# Fitting a helical minibinder to a Saprospirales endonuclease domain

How can a small helical protein cover a surface that mixes oily side chains with charged ones? This site on an endonuclease domain-containing protein from Saprospirales poses that problem: burying nonpolar groups is favorable, but charges stripped of water need new partners.

Target: MTKSEACMWKYLLSRRQMKGYQFRRQRPIGSYIVDFVCLPLKLIIEVDGLTHESEDACRRDKKRDKRLSDMGFTTLRFSSWEVLNKIDDVSIIIGDWITSNALVPPPGPRQRGRS

Starting binder: NKAIREAFKLYQKFYEKLREKGASEERFYLFSTYFKNLLEELKNAKNEEEAKKILERYSRRFEKLVEKAEQ

Modelled complex:
């Protein structure tokens, strides 16, 4: 997991801190493994790496996002630089998406024993 | 909010364009800043007519940002 992915998780998405919704990391959706997903929202969050992106990588990402959209998912992409340098703006943007698009309340937390 | 959802369609469109142009990280930084400002203005819009004008203004701003990414 990259530094920017770790920051996104630790500071924004873990422990239901994004408006009470549970996000999961590195999950299969269809034939793709996504960086972060909230299943009740059908929201995928992807953090693009700091490395040089090829035109082929961009084309594959566009095709991937279209296929996931056909399954009902929305993908929000952020650059690693935004996540590392503007985490508060990223938080606001994700939160505003949720406020405008959430059709269901977040699931309640499960009671957890010693598991 | 319909206007906010339309804004996120612009976000996806122009984020893809910035990636396709190989835009610098500073351009993505400016893009996210402009987008946050767009969301704020839309939250304060009085009606759909004003929201449409705001969306059109920011769409032009994003087009200029993409054009400058080739520098």
């Amino acid at each position: 997991m990259t530094k920017s992915e770790a920051c996104m998780w630790k500071y924004l998405l873990s422990r239901r801190q994004m408006k009470g919704y549970q996000f999961r990391r590195q999950r299969p959706i269809g034939s793709y493994i996504v960086d972060f997903v909230c299943l009740p929202l059908k929201l995928i969050i992807e953090v693009d790496g700091l490395t040089h992106e090829s035109e082929d990588a961009c084309r594959r990402d566009k095709k991937r996002d279209k296929r996931l959209s056909d399954m009902g998912f929305t993908t929000l992409r952020f650059s690693s630089w935004e996540v590392l340098n503007k985490i508060d703006d990223v938080s606001i943007i994700i939160g505003d998406w949720i406020t405008s698009n959430a059709l269901v309340p977040p699931p309640g937390p499960r009671q957890r024993g010693r598991s | 909010n319909k206007a906010i959802r339309e804004a996120f369609k612009l976000y996806q469109k122009f984020y893809e364009k910035l990636r396709e142009k190989g835009a610098s990280e500073e351009r993505f930084y400016l893009f996210s800043t402009y987008f946050k400002n767009l969301l704020e203005e839309l939250k304060n819009a009085k009606n759909e007519e004003e929201a449409k004008k705001i969306l059109e203004r920011y769409s032009r701003r994003f087009e200029k940002l993409v054009e400058k990414a080739e520098q």

All structures and outcomes here are computed predictions, and none was measured. Each mutant is compared with the template, the best design so far, which begins as the starting binder.

## Mutant 1

Problem: What do I4Y, Y11W and Y15F do together in the binder's first helix?

Solution: Predicted affinity falls sharply, and no reliable pose emerges. In the template, I4 rests on target S100, Y11 hydrogen-bonds to the target's R77 backbone, and Y15 to target D48. Both tyrosine hydroxyls disappear, but no single replacement can be blamed.

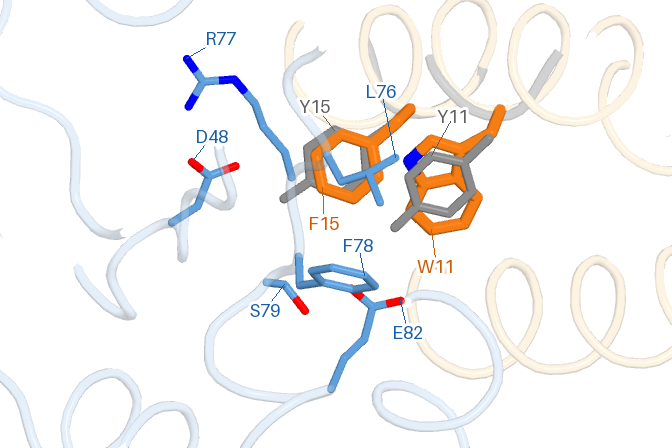
Y15F and Y11W overlaid on the template's pose near target D48, R77 and F78, with old side chains gray, new ones orange and target residues blue. Only one of the repeated predictions is pictured each time, with dashes for its possible hydrogen bonds; a bond that most other predictions lack is treated as absent in the text.

## Mutant 2

Problem: How does F28Q, in the second helix, fare?

Solution: It scores below the template. F28 lies against target S79 and E82, whereas glutamine only grazes S79. Binder R19 and S32 also lose packing, so the ring may support its surroundings.

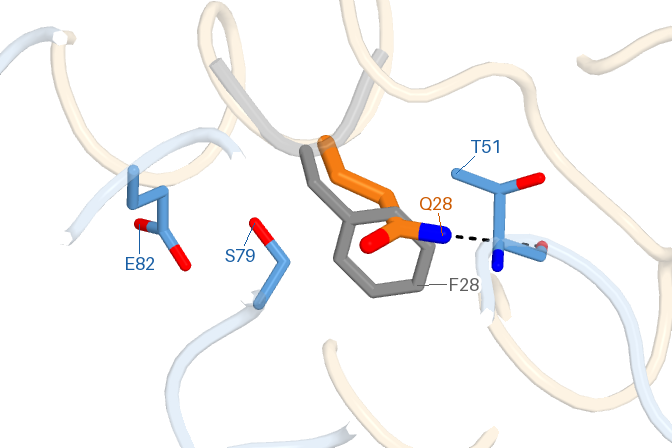
F28Q beside target T51, S79 and E82.

## Mutant 3

Problem: What follows from Y15L alone?

Solution: The mutant is predicted to bind worse, with an uncertain pose. Y15 packs against target D48, R77 and F78 and hydrogen-bonds to D48 and the S79 backbone. Leucine's side chain cannot form such bonds, a plausible cost.

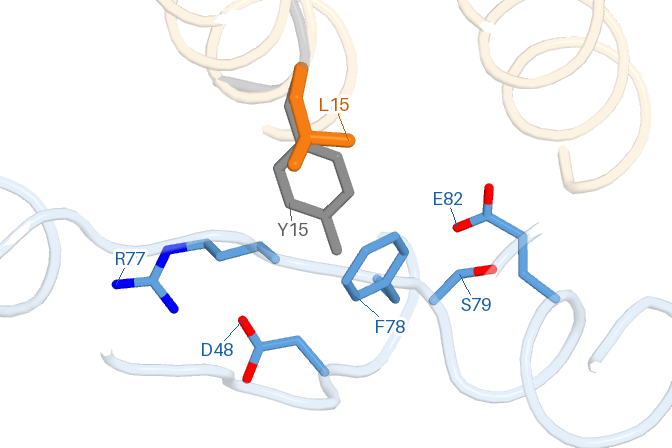
Y15L near target D48, R77, F78 and S79.

## Mutant 4

Problem: Can leucine stand in for a first-helix phenylalanine, as F8L?

Solution: Predicted affinity falls, and the binder cannot be placed with confidence. F8 nestles among target L76, I93, D96 and W97, a mostly nonpolar patch that leucine probably fills less well.

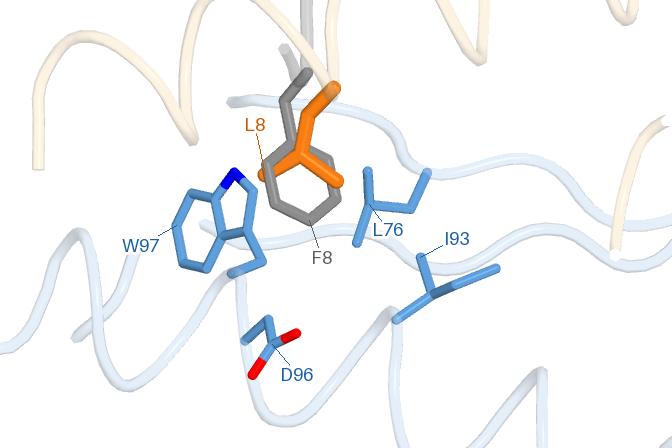
F8L among target L76, I93, D96 and W97.

## Mutant 5

Problem: Does a positive charge, Y15K, suit the site?

Solution: This mutant scores below the template and has no dependable pose. Lysine could in principle pair with target D48, but charge alone apparently cannot make up for tyrosine's packing and hydrogen bonds.

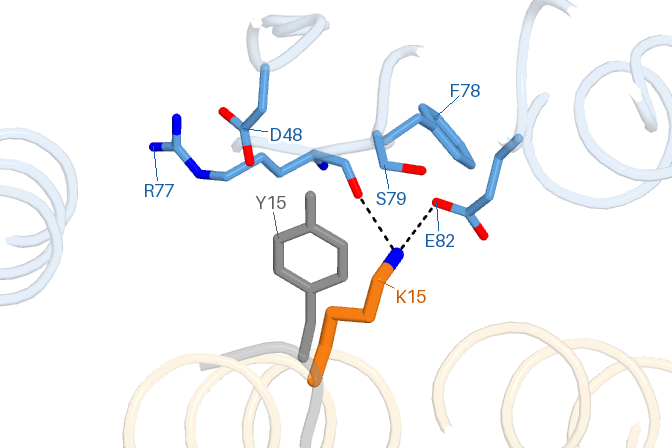
Y15K near target D48, R77, S79 and E82.

## Mutant 6

Problem: What happens with the branched side chain of F8I?

Solution: It is predicted to bind far worse, and its placement is unresolved. Isoleucine is oily but lacks the broad face that F8 offers target L76, I93 and W97, suggesting that shape matters.

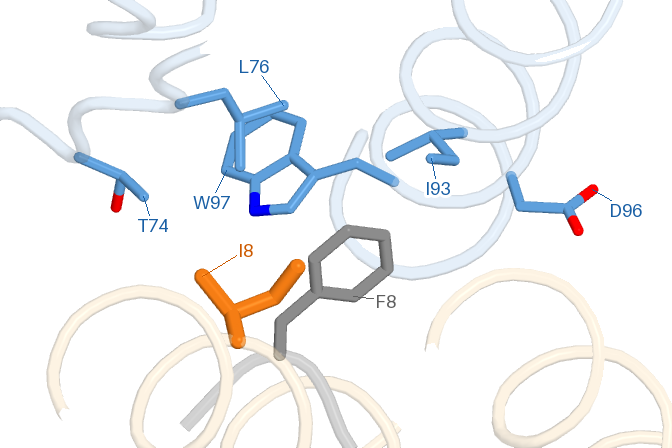
F8I beside target L76, I93 and W97.

## Mutant 7

Problem: How does Y11R, in the first helix, compare?

Solution: Predicted affinity rises sharply. Arginine keeps tyrosine's hydrogen bond to the target's R77 backbone and its packing on F78, then adds a salt bridge to target E82, a likely source of the gain. Binder T33 also acquires a hydrogen bond to target K86. This mutant becomes the template.

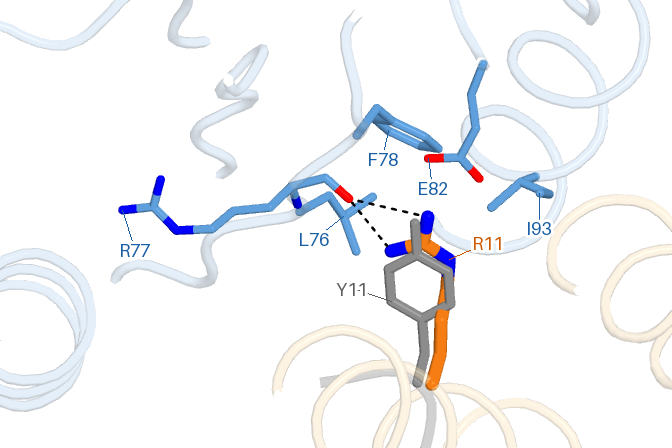
Y11R with target R77, F78 and E82.

## Mutant 8

Problem: What is the joint effect of Y15R, F28K and S32F, spanning both helices?

Solution: The mutant scores far above the template. R15 gives up tyrosine's contacts with target D48 and R77 through S79, and takes over the E82 salt bridge from binder R11. K28 exchanges packing on target S79 for a salt bridge to E53. Where S32 touched target E82 and hydrogen-bonded to D89, F32 spreads across E82, K86, D89, V90 and I93. Binder R19 loses target D48.

Charge pairing and broader burial may both help, but their shares cannot be separated. All three replacements join the template.

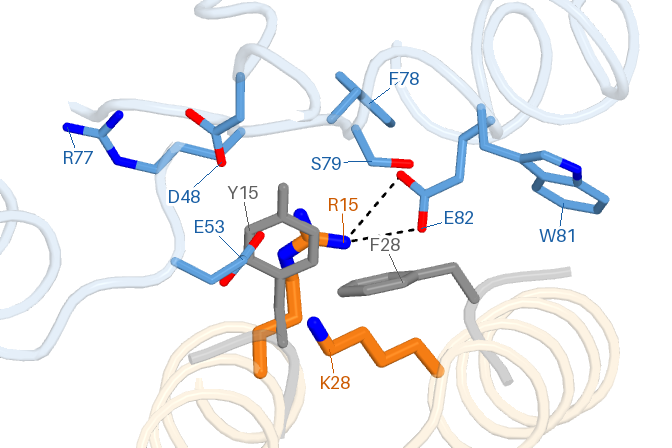
Y15R and F28K near target D48, E53, S79 and E82.

## Mutant 9

Problem: What comes of combining E16Y, F35W and K36H?

Solution: Predicted affinity drops steeply, and the pose shifts. Position 16 moves from target K62 to C58, while W35 stays on target I93. H36 replaces lysine's salt bridge to target D89 with hydrogen bonds to D89 and E82. Losing that charge pair may hurt, though no replacement is tested alone.

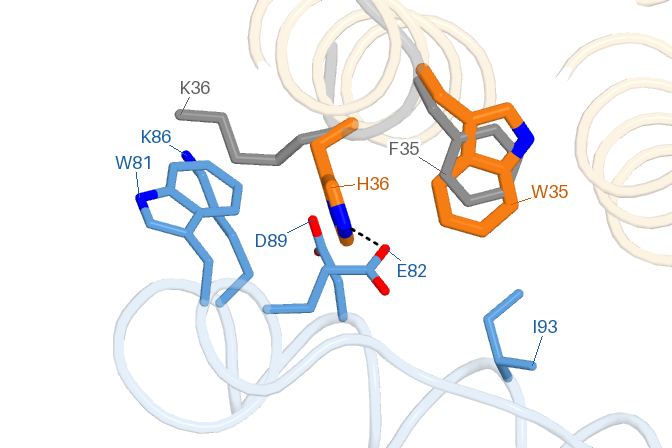
K36H and F35W near target E82, D89 and I93, with the old binder overlaid on the new pose.

## Mutant 10

Problem: How do F8K, R19L and K28Y perform together?

Solution: They score far below the template, without a trustworthy pose. The replacements remove the side chains that pair with target D61 (R19) and E53 (K28), and put a charge where F8 meets nonpolar residues. Any of these could contribute.

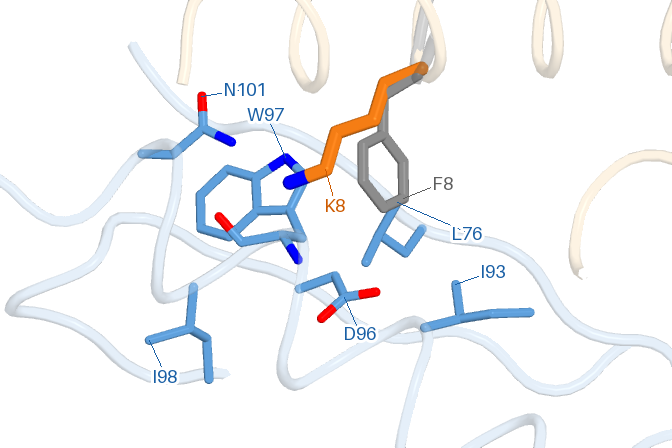
F8K overlaid on the template's pose near target L76, I93 and W97.

## Mutant 11

Problem: Is one basic residue as good as another in R11K?

Solution: The mutant is predicted to bind much worse, and no convincing pose is found. R11 hydrogen-bonds to the target's R77 backbone and lies on F78. Arginine and tyrosine both have flat, hydrogen-bonding ends, so lysine may lack the necessary shape or reach.

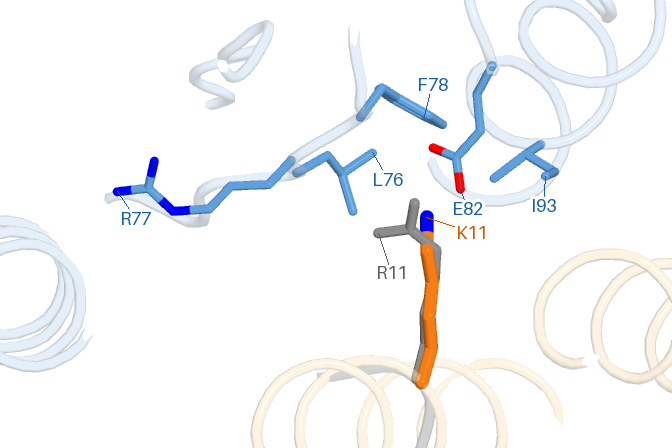
R11K overlaid on the template's pose near target R77, F78 and E82.

## Mutant 12

Problem: What results from N1Q, E16K and F32R?

Solution: Predicted affinity falls a long way, with a shifted pose. Position 1 still only brushes target S100. K16 scarcely reaches the like-charged target K62, and binder E20 loses its salt bridge there. R32 rests on target W81 and E82, abandoning V90 and I93. Both repulsion and lost burial are possible causes.

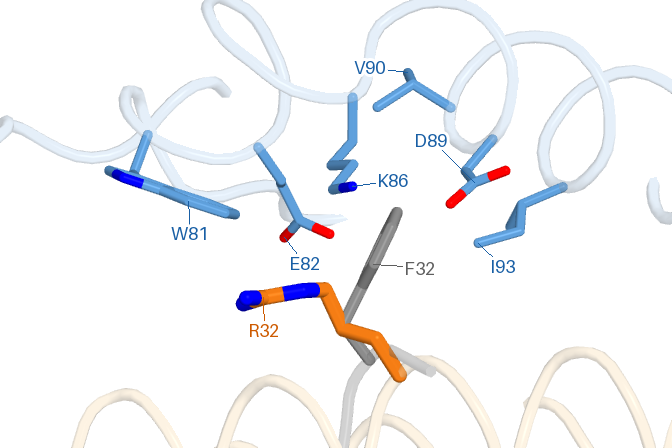
F32R near target W81, E82, V90 and I93.

## Mutant 13

Problem: Does K28R alter the result?

Solution: It scores level with the template, which is retained. Lysine's salt bridge to target E53 disappears and arginine finds no lasting partner, so that bridge seems dispensable.

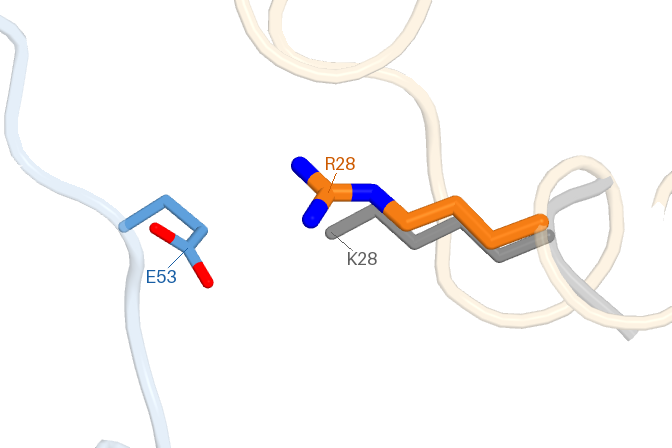
K28R and target E53.

## Mutant 14

Problem: What does a small polar residue do in F8T?

Solution: The mutant is predicted to bind far worse. Of the ring's target partners, threonine keeps only W97, probably leaving the patch underfilled. Binder R15 also loses target E82 and sits near the like-charged R77.

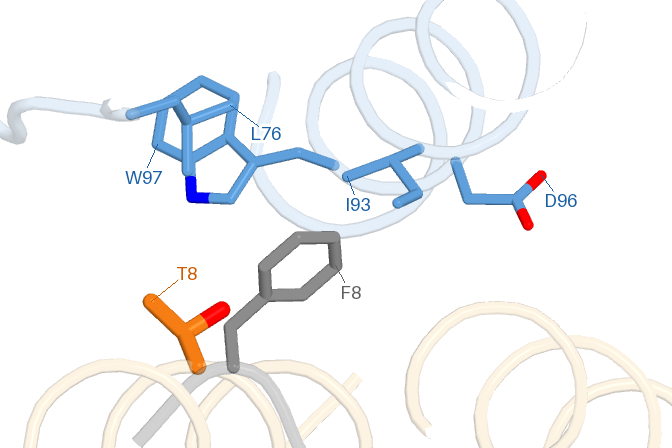
F8T among target L76, I93, D96 and W97.

## Mutant 15

Problem: What is the effect of removing a second-helix hydroxyl with Y29F?

Solution: Predicted affinity holds steady, and Y29 stays. Either ring packs against target W81, and phenylalanine also touches K86. The hydroxyl appears to add little.

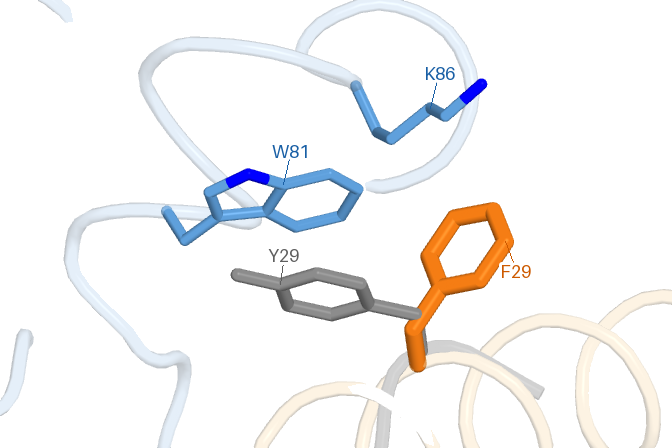
Y29F beside target W81 and K86.

## Mutant 16

Problem: What if N1S and R5L accompany Y29F?

Solution: The mutant scores about the same and is not adopted. Position 1 goes from grazing target S100 to bonding with it through the binder's backbone. L5 still touches S100 but loses arginine's hydrogen bond there and its contact with target N101. F29 again meets target W81 and K86. Small gains and losses may cancel.

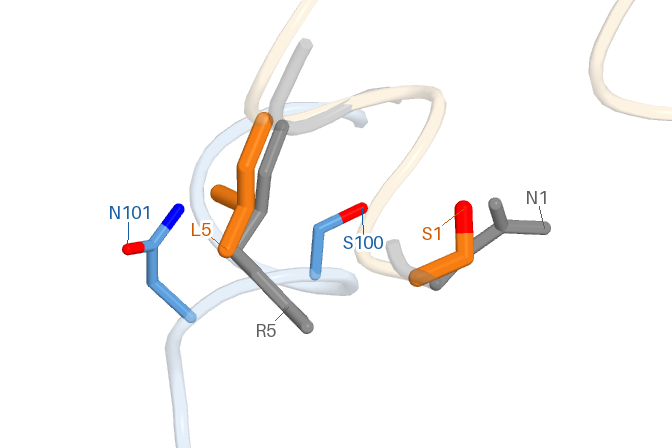
R5L and N1S near target S100 and N101.

## Mutant 17

Problem: How does R5K fare alone?

Solution: Predicted binding is essentially unchanged, so R5 remains. Lysine keeps contact with target N101 but loses the hydrogen bond to the S100 backbone, which therefore seems to matter little.

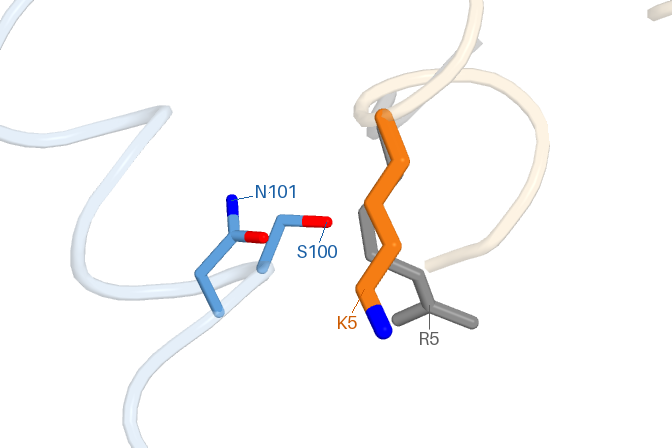
R5K near target S100 and N101.

## What the target wants

The best design is mutant 8, carrying Y11R, Y15R, F28K and S32F. It scores far above the starting binder, and its interface is predicted with confidence.

Final binder: NKAIREAFKLRQKFREKLREKGASEERKYLFFTYFKNLLEELKNAKNEEEAKKILERYSRRFEKLVEKAEQ

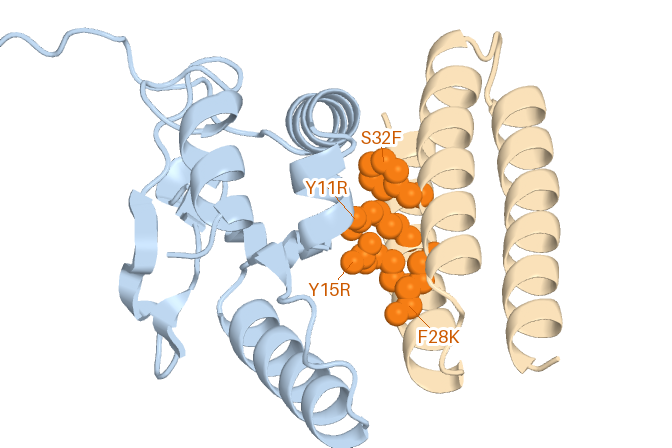
The final complex, with the target pale blue, the binder pale orange and side chains that differ from the start as orange spheres.

The predictions favor phenylalanine at binder position 8, against target L76, I93 and W97, and arginine at 11, against the target's R77 backbone and F78. These positions have the clearest support. The predictions also favor R15, paired with target E82, and F32, reaching target V90 and I93, although these are supported only as a group with K28.

Around this core, binder F35 and L39 cover target I93, while binder R19, E20, K36 and K43 pair with target D61, K62, D89 and D96, respectively. None of these is tested alone. Positions 5 and 28 accept lysine or arginine, and position 29 accepts tyrosine or phenylalanine.

The predictions argue against smaller, nonaromatic side chains at 8 and lysine at 11 and, in the starting binder, against leucine or lysine at 15 and glutamine at 28. At the center of this interface, matching charge or oiliness appears insufficient unless the shape also fits.